# Designing a minibinder against acireductone dioxygenase

The target is isoform 2 of acireductone dioxygenase, a protein known for its role in methionine salvage.

Target sequence: MSVKSSKLMFLCHGSSRSLHSGSLTSCNTGVCCSLDADKYENDPELEKIRRERNYSWMDIITICKDKLPNYEEKIKMFYEEHLHLDDEIRYILDGSGYFDVRDKEDQWIRIFMEKGDMVTLPAGIYHRFTVDEKNYTKAMRLFVGEPVWTAYNRPADHFEARGQYVKFLAQTA

The binder is a 77-residue miniprotein, starting from this sequence: GVEATVTVRKDPDGEYWLRFRIIETDGYETVREMSVPLTAPSGETLEELEAYAAELAEEVQGMSAEEILAVLRRLAQ

Computed backbone of the complex, before any changes:
Amino acid sequence: MSVKSSKLMFLCHGSSRSLHSGSLTSCNTGVCCSLDADKYENDPELEKIRRERNYSWMDIITICKDKLPNYEEKIKMFYEEHLHLDDEIRYILDGSGYFDVRDKEDQWIRIFMEKGDMVTLPAGIYHRFTVDEKNYTKAMRLFVGEPVWTAYNRPADHFEARGQYVKFLAQTA
Amino acid sequence: GVEATVTVRKDPDGEYWLRFRIIETDGYETVREMSVPLTAPSGETLEELEAYAAELAEEVQGMSAEEILAVLRRLAQ
């Protein structure tokens, strides 16, 4: 498994509007550029992203043993390889962590995320999350409308979102 | 307890939104926020929209988080 810097980003696809990259990468994971996380409560750059992408929902999760209810259960659940039927958007407000994603050859890529980094994992991508040695990640979770957080552990290839993601990968080859 | 704020936000494209922020504290602080588009079909001014938001903030005082989300769902229709 290779570990890549959270500063590596790739151009997102999927709309008639141009997509952007905050760092140079060619992987198939959609990532927004880094922001100033100290400004998250009143940040015009964040507001612009949220309005352009219709992220009308946000909440904040603090992944830390003494703060997150059912921490051990949730950590295990996050690290099971899974997909969601909606995009997963995470903005690291404090701390750090790893997002592991499958590339086109079904090999793990490890994305290191730290304060200020935002990532978009497309619907249907197989992935998992884990903390690093600091065991502390504070993240804003963004969603279009009220969220559905349901995770489907692999194998989950029968979902339409999976097929659409695989089709997208074939088109961007 | 549950604290809620309702504000009018103008996005960079000039569109107005109602922003509901719901903060629950019961040993662990939970922050949730949802915004819904705010249309002004009768040409309401910003001050009138802010007054509407203030009325909604008063209306949701004392509600549970789930009751506030139900208000949001109705407004998002």

The target site centres on a strand running from S56 to T62, with neighbouring loops and a helix bearing E47, R50 and R51. All structures and binding changes here come from a predictive model, not from laboratory measurements.

## Trial 1: P12V and R19L

Binder P12, in a loop, rests against target K48, while binder R19 only grazes target E41 and E47. The variant ranks about the same, so the starting design remains the running best. Valine keeps the K48 contact and leucine finds no lasting partner, suggesting that little changes at the interface.

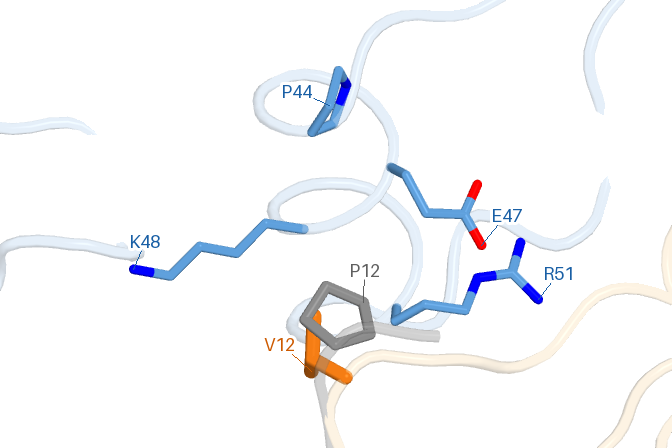
P12V, with the old side chain in gray, the new one in orange, and target P44, E47, K48 and R51 in blue. These views use one predicted model apiece and draw its polar contacts as dashes; the text goes by what most predictions agree on, which may be fewer bonds.

## Trial 2: R9F and S35D

R9, on binder strand 1, brushes target N42 and E47. S35, on binder strand 3, shares a backbone hydrogen bond with target S56. Together the mutations are expected to enhance affinity greatly, and both enter the running best.

F9 lies against target R51. D35 keeps the backbone bond and forms salt bridges with target R50 and R51, although it also approaches the acidic target E47. Arginine suits both aromatic and acidic partners, so either mutation could contribute.

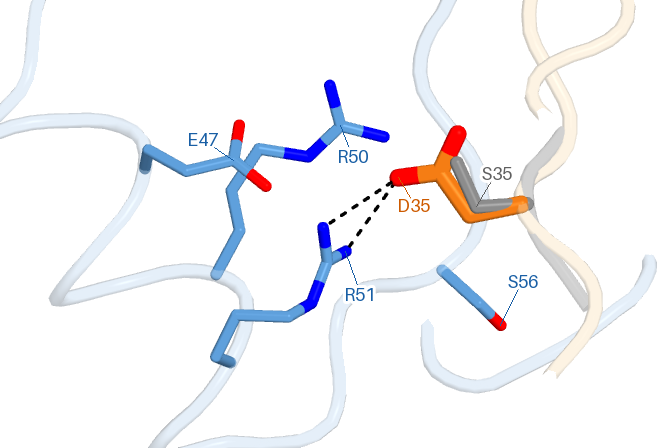
S35D with target E47, R50, R51 and S56.

## Trial 3: L69G

L69, on binder helix 2, sits against target W57. By the model, the glycine variant is less likely to bind, and it is set aside. Binder positions 69 and 32 both lose contact with W57. Removing the leucine probably uncovers the tryptophan ring, and glycine may also loosen the helix.

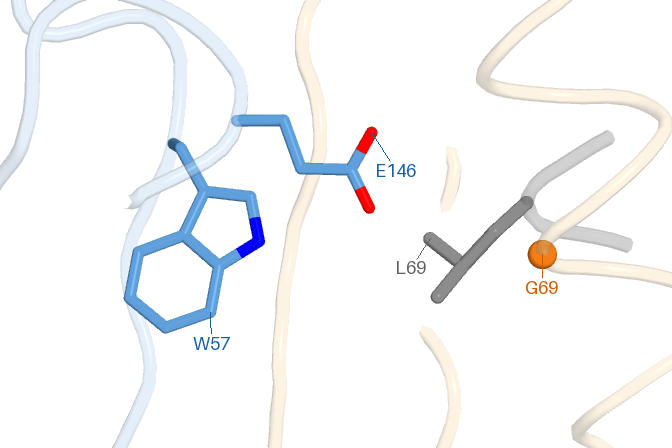
L69G with target W57 and E146.

## Trial 4: D35G

Binder D35 bridges target R50 and R51 and pairs with the backbone of target S56. Glycine ranks far worse and is not kept. The model can no longer place the binder with confidence. This single mutation shows that position 35 matters, probably for its charge, though a more flexible strand may add to the loss.

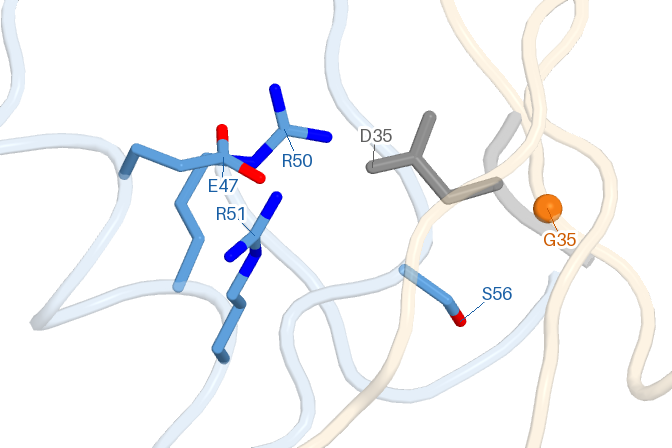
D35G with target E47, R50, R51 and S56.

## Trial 5: V31D and D35A

V31, on binder strand 3, touches target I60 and hydrogen-bonds to its backbone, while binder D35 holds the two target arginines. A large drop in affinity is predicted, so the running best stands.

Both backbone bonds survive, but A35 makes no salt bridges, and D31 puts a charge against hydrophobic I60 and near target E41. Binder Y28 also loses target T62 and K67. Either mutation could be responsible, and strand pairing alone appears insufficient.

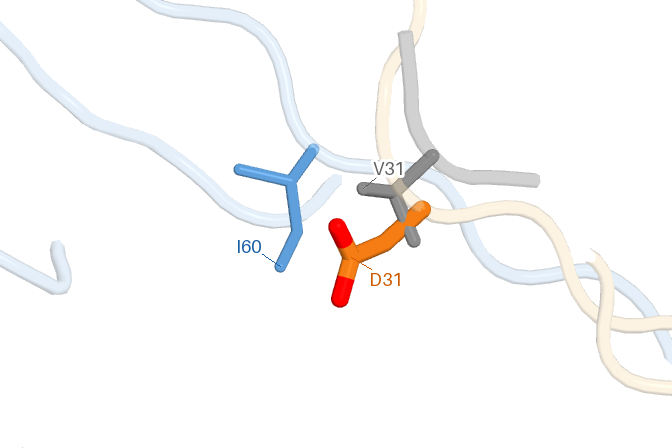
V31D with target I60.

## Trial 6: L72A

L72, on binder helix 2, has no persistent contact with the target. Alanine ranks better and is carried forward. It makes no steady contact either, but binder P12 now meets target R51, and binder M34 and R73 settle against target E146. The smaller side chain may help indirectly by letting its neighbours adjust.

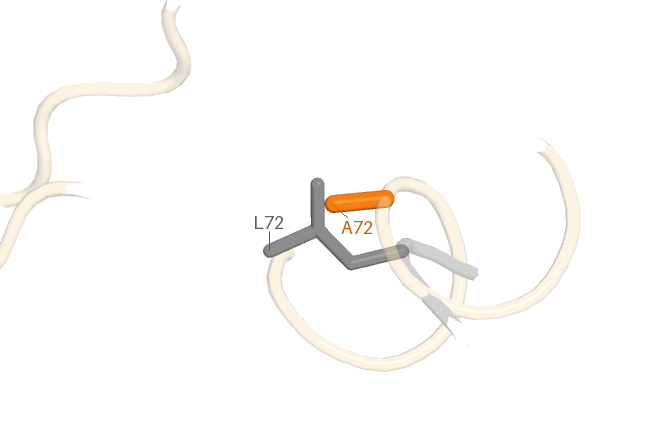
L72A, with no target residue near enough to draw.

## Trial 7: E33F and D35Q

E33, on binder strand 3, forms a salt bridge with target R50 and a backbone bond with target M58. Binder D35 engages target R50 and R51. The model finds this variant far less likely to bind, and it is dropped. No reliable binding arrangement emerges, plausibly because both acids facing the arginines are gone.

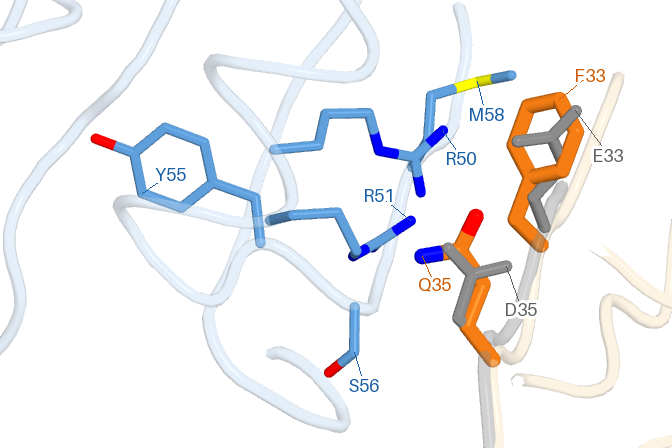
E33F and D35Q laid onto the earlier design's pose, with target R50, R51, Y55, S56 and M58.

## Trial 8: R19H and Y28G

In the running best, binder R19 forms a salt bridge with target E47, close to target R50 and R51. Y28, in a binder loop, hydrogen-bonds to the backbone of target T62 and lies across target K67, L68 and P69. The pair ranks far worse and is discarded.

Neither replacement keeps hold of the target. Losing the tyrosine's ring and hydroxyl is a likely cost, but it cannot be separated from losing the salt bridge.

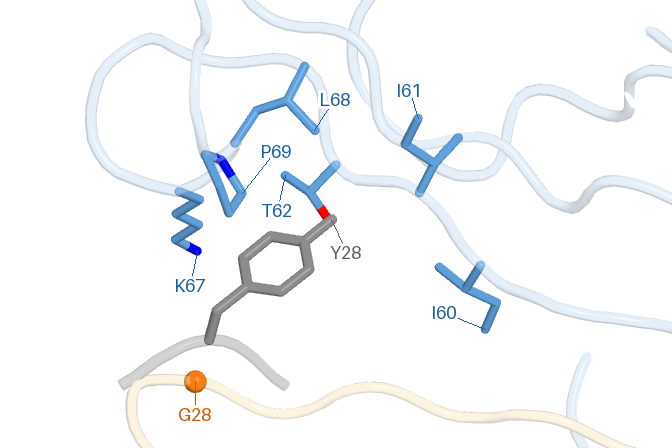
Y28G with target I60, I61, T62, K67, L68 and P69.

## Trial 9: M34H and R73K

Binder M34 touches target W57 and E146, and binder R73 forms a salt bridge with that same glutamate. These mutations are expected to reduce affinity, and neither is kept. K73 preserves the bridge, while H34 retains only W57. Histidine may fit less well than flexible methionine, or lysine may be a poorer partner than arginine.

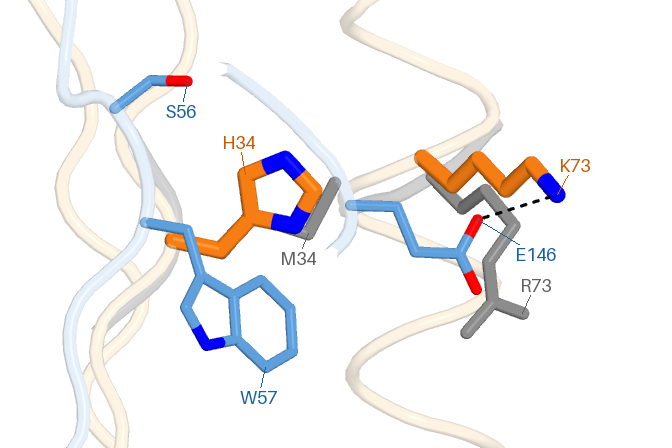
M34H and R73K with target S56, W57 and E146.

## Trial 10: E33Y and L69W

Binder E33 contacts target R50 and M58, and binder L69 covers target W57. Binding becomes far less likely by the model, leaving the running best unchanged. The predicted placement is too uncertain to assign contacts. Tyrosine cannot supply the salt bridge, and tryptophan may be too bulky beside W57, so either could explain the result.

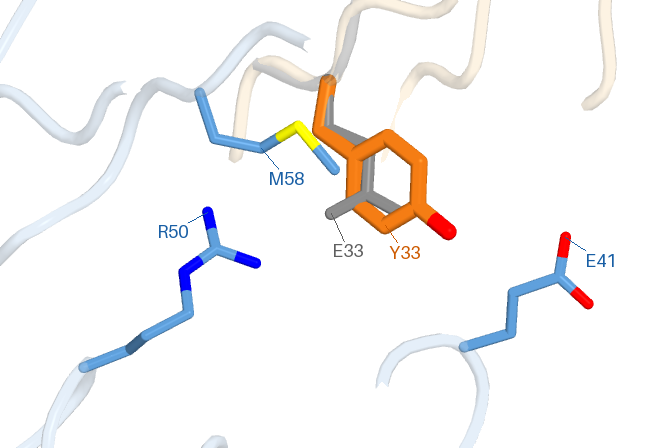
E33Y with target E41, R50 and M58.

## Trial 11: P12W

Binder P12 leans on target R51. With tryptophan, the ranking hardly moves, and proline stays. W12 makes no lasting contact, which suggests, in line with the earlier valine variant, that this loop position contributes little.

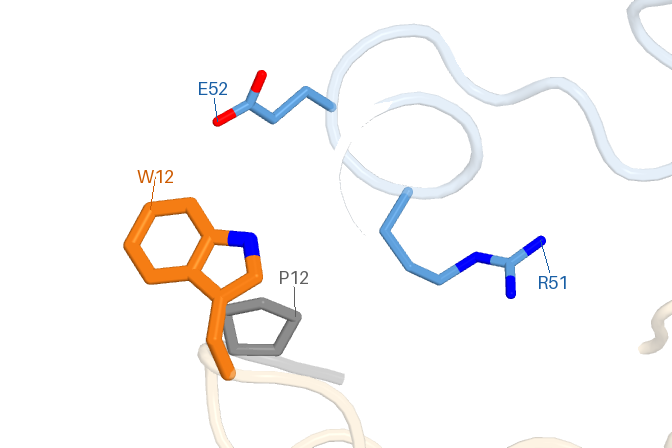
P12W with target R51 and E52.

## Trial 12: R19Y and L69I

Binder R19 pairs with target E47, and binder L69 rests on target W57. The combination is expected to reduce affinity sharply and is rejected.

Y19 only skims target E47 and S56, and I69 loses W57. The binder shifts, taking its Y28 away from target T62, K67 and L68. The missing charge may be responsible, as may isoleucine's different branching.

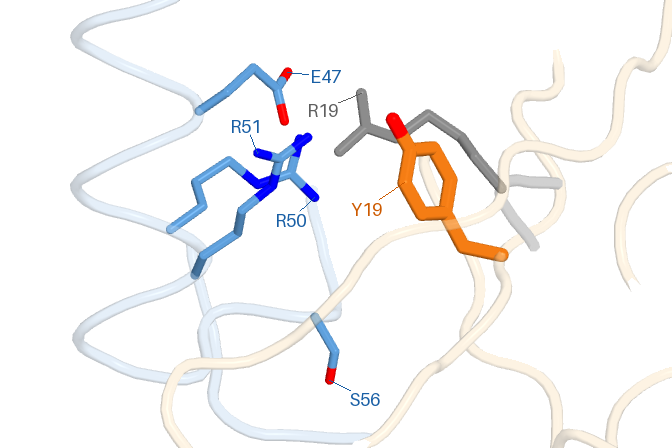
R19Y with target E47, R50, R51 and S56.

## Trial 13: E15K and P41R

Neither E15, on binder strand 2, nor P41, in a binder loop, steadily touches the target. The variant ranks better and becomes the running best. The new side chains have no regular target partners either, so the contacts do not explain the gain.

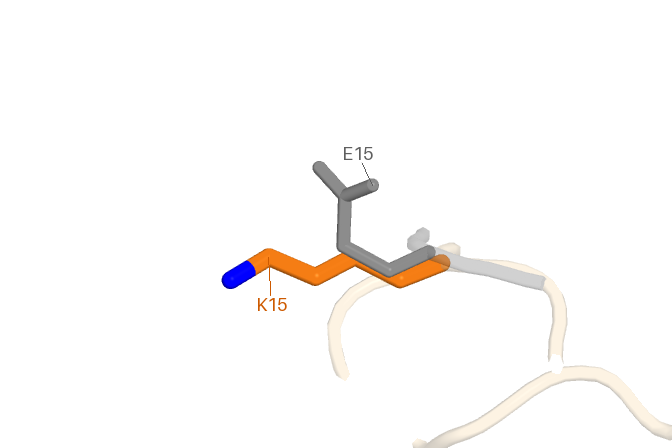
E15K, with no target residue near enough to draw.

## Trial 14: R21T and R32E

Binder R21 forms a salt bridge with target E41, and binder R32 lies against target W57 and D59. Predicted binding falls steeply, so both arginines stay.

Both replacements lose these contacts, and the binder moves, pulling its Y28 off target T62, L68 and P69. The lost bridge could contribute, as could repulsion between the new glutamate and target D59.

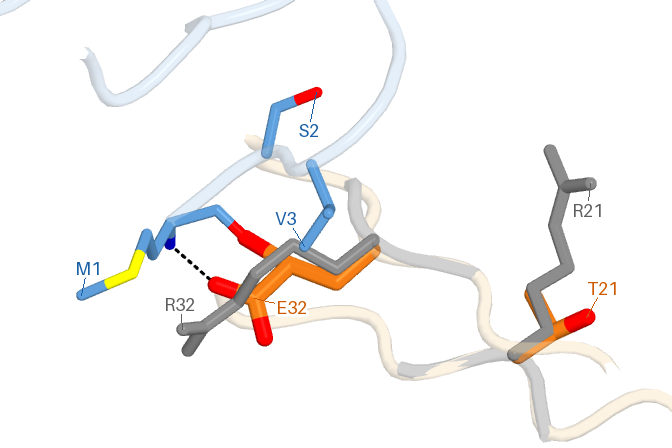
R21T and R32E, with the old binder laid onto the new pose and target M1, S2 and V3 drawn.

## Trial 15: Y28G and D35N

Binder Y28 contacts target T62 and the K67 to P69 loop, while binder D35 bridges target R50 and R51. This variant ranks far worse and is not adopted.

G28 loses the tyrosine's contacts. N35 still meets target S56 but forms no salt bridges. Asparagine has nearly the shape of aspartate without its charge, so the result fits a need for an acid here, though Y28G could also account for it.

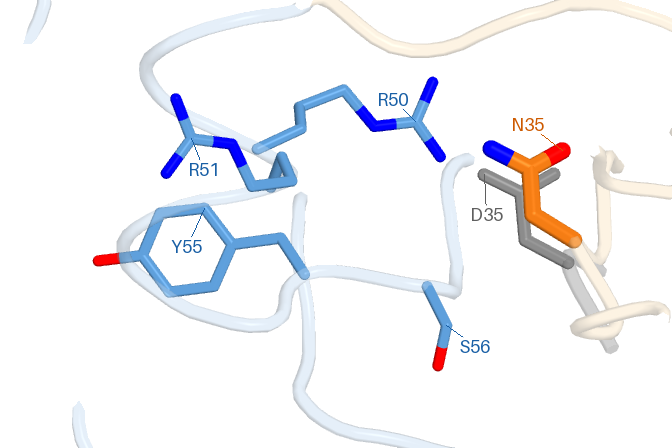
D35N with target R50, R51, Y55 and S56.

## The best design

The overall best comes from trial 13 and carries R9F, E15K, S35D, P41R and L72A. By the model, it is far more likely to bind than the starting design, and its interface is predicted with confidence.

Final sequence: GVEATVTVFKDPDGKYWLRFRIIETDGYETVREMDVPLTARSGETLEELEAYAAELAEEVQGMSAEEILAVARRLAQ

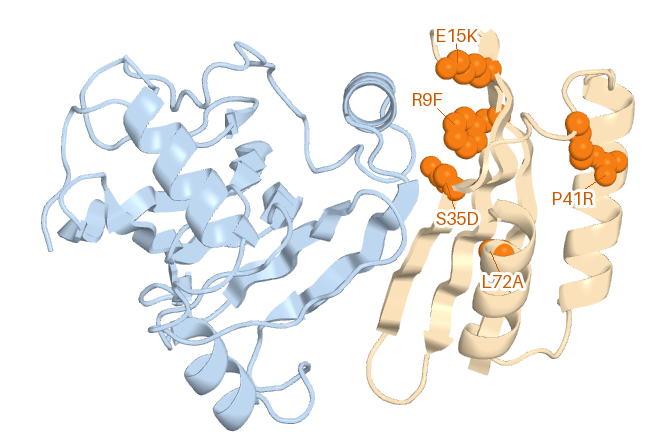
The final complex, with the target in pale blue, the binder in pale orange, and side chains that differ from the start as orange spheres.

## What this target wants from a binder

The predictions favor a binder strand whose positions 31, 33 and 35 pair with the backbone of target I60, M58 and S56, with acids facing target R50 and R51. The evidence is strongest for aspartate at 35. A single mutation also supports leucine at binder position 69, against target W57.

Other preferences rest on paired mutations and are less certain. On the binder, they are glutamate at 33, a nonpolar residue at 31, phenylalanine at 9 against target R51, and tyrosine at 28 against the target's K67 to P69 loop. They also include arginines at 19, 21 and 32 near target E47, E41 and D59, and binder M34 and R73 beside target E146.

The predictions disfavor neutralizing the binder strand's acids, placing new acids near the target's own, and replacing interface side chains with glycine.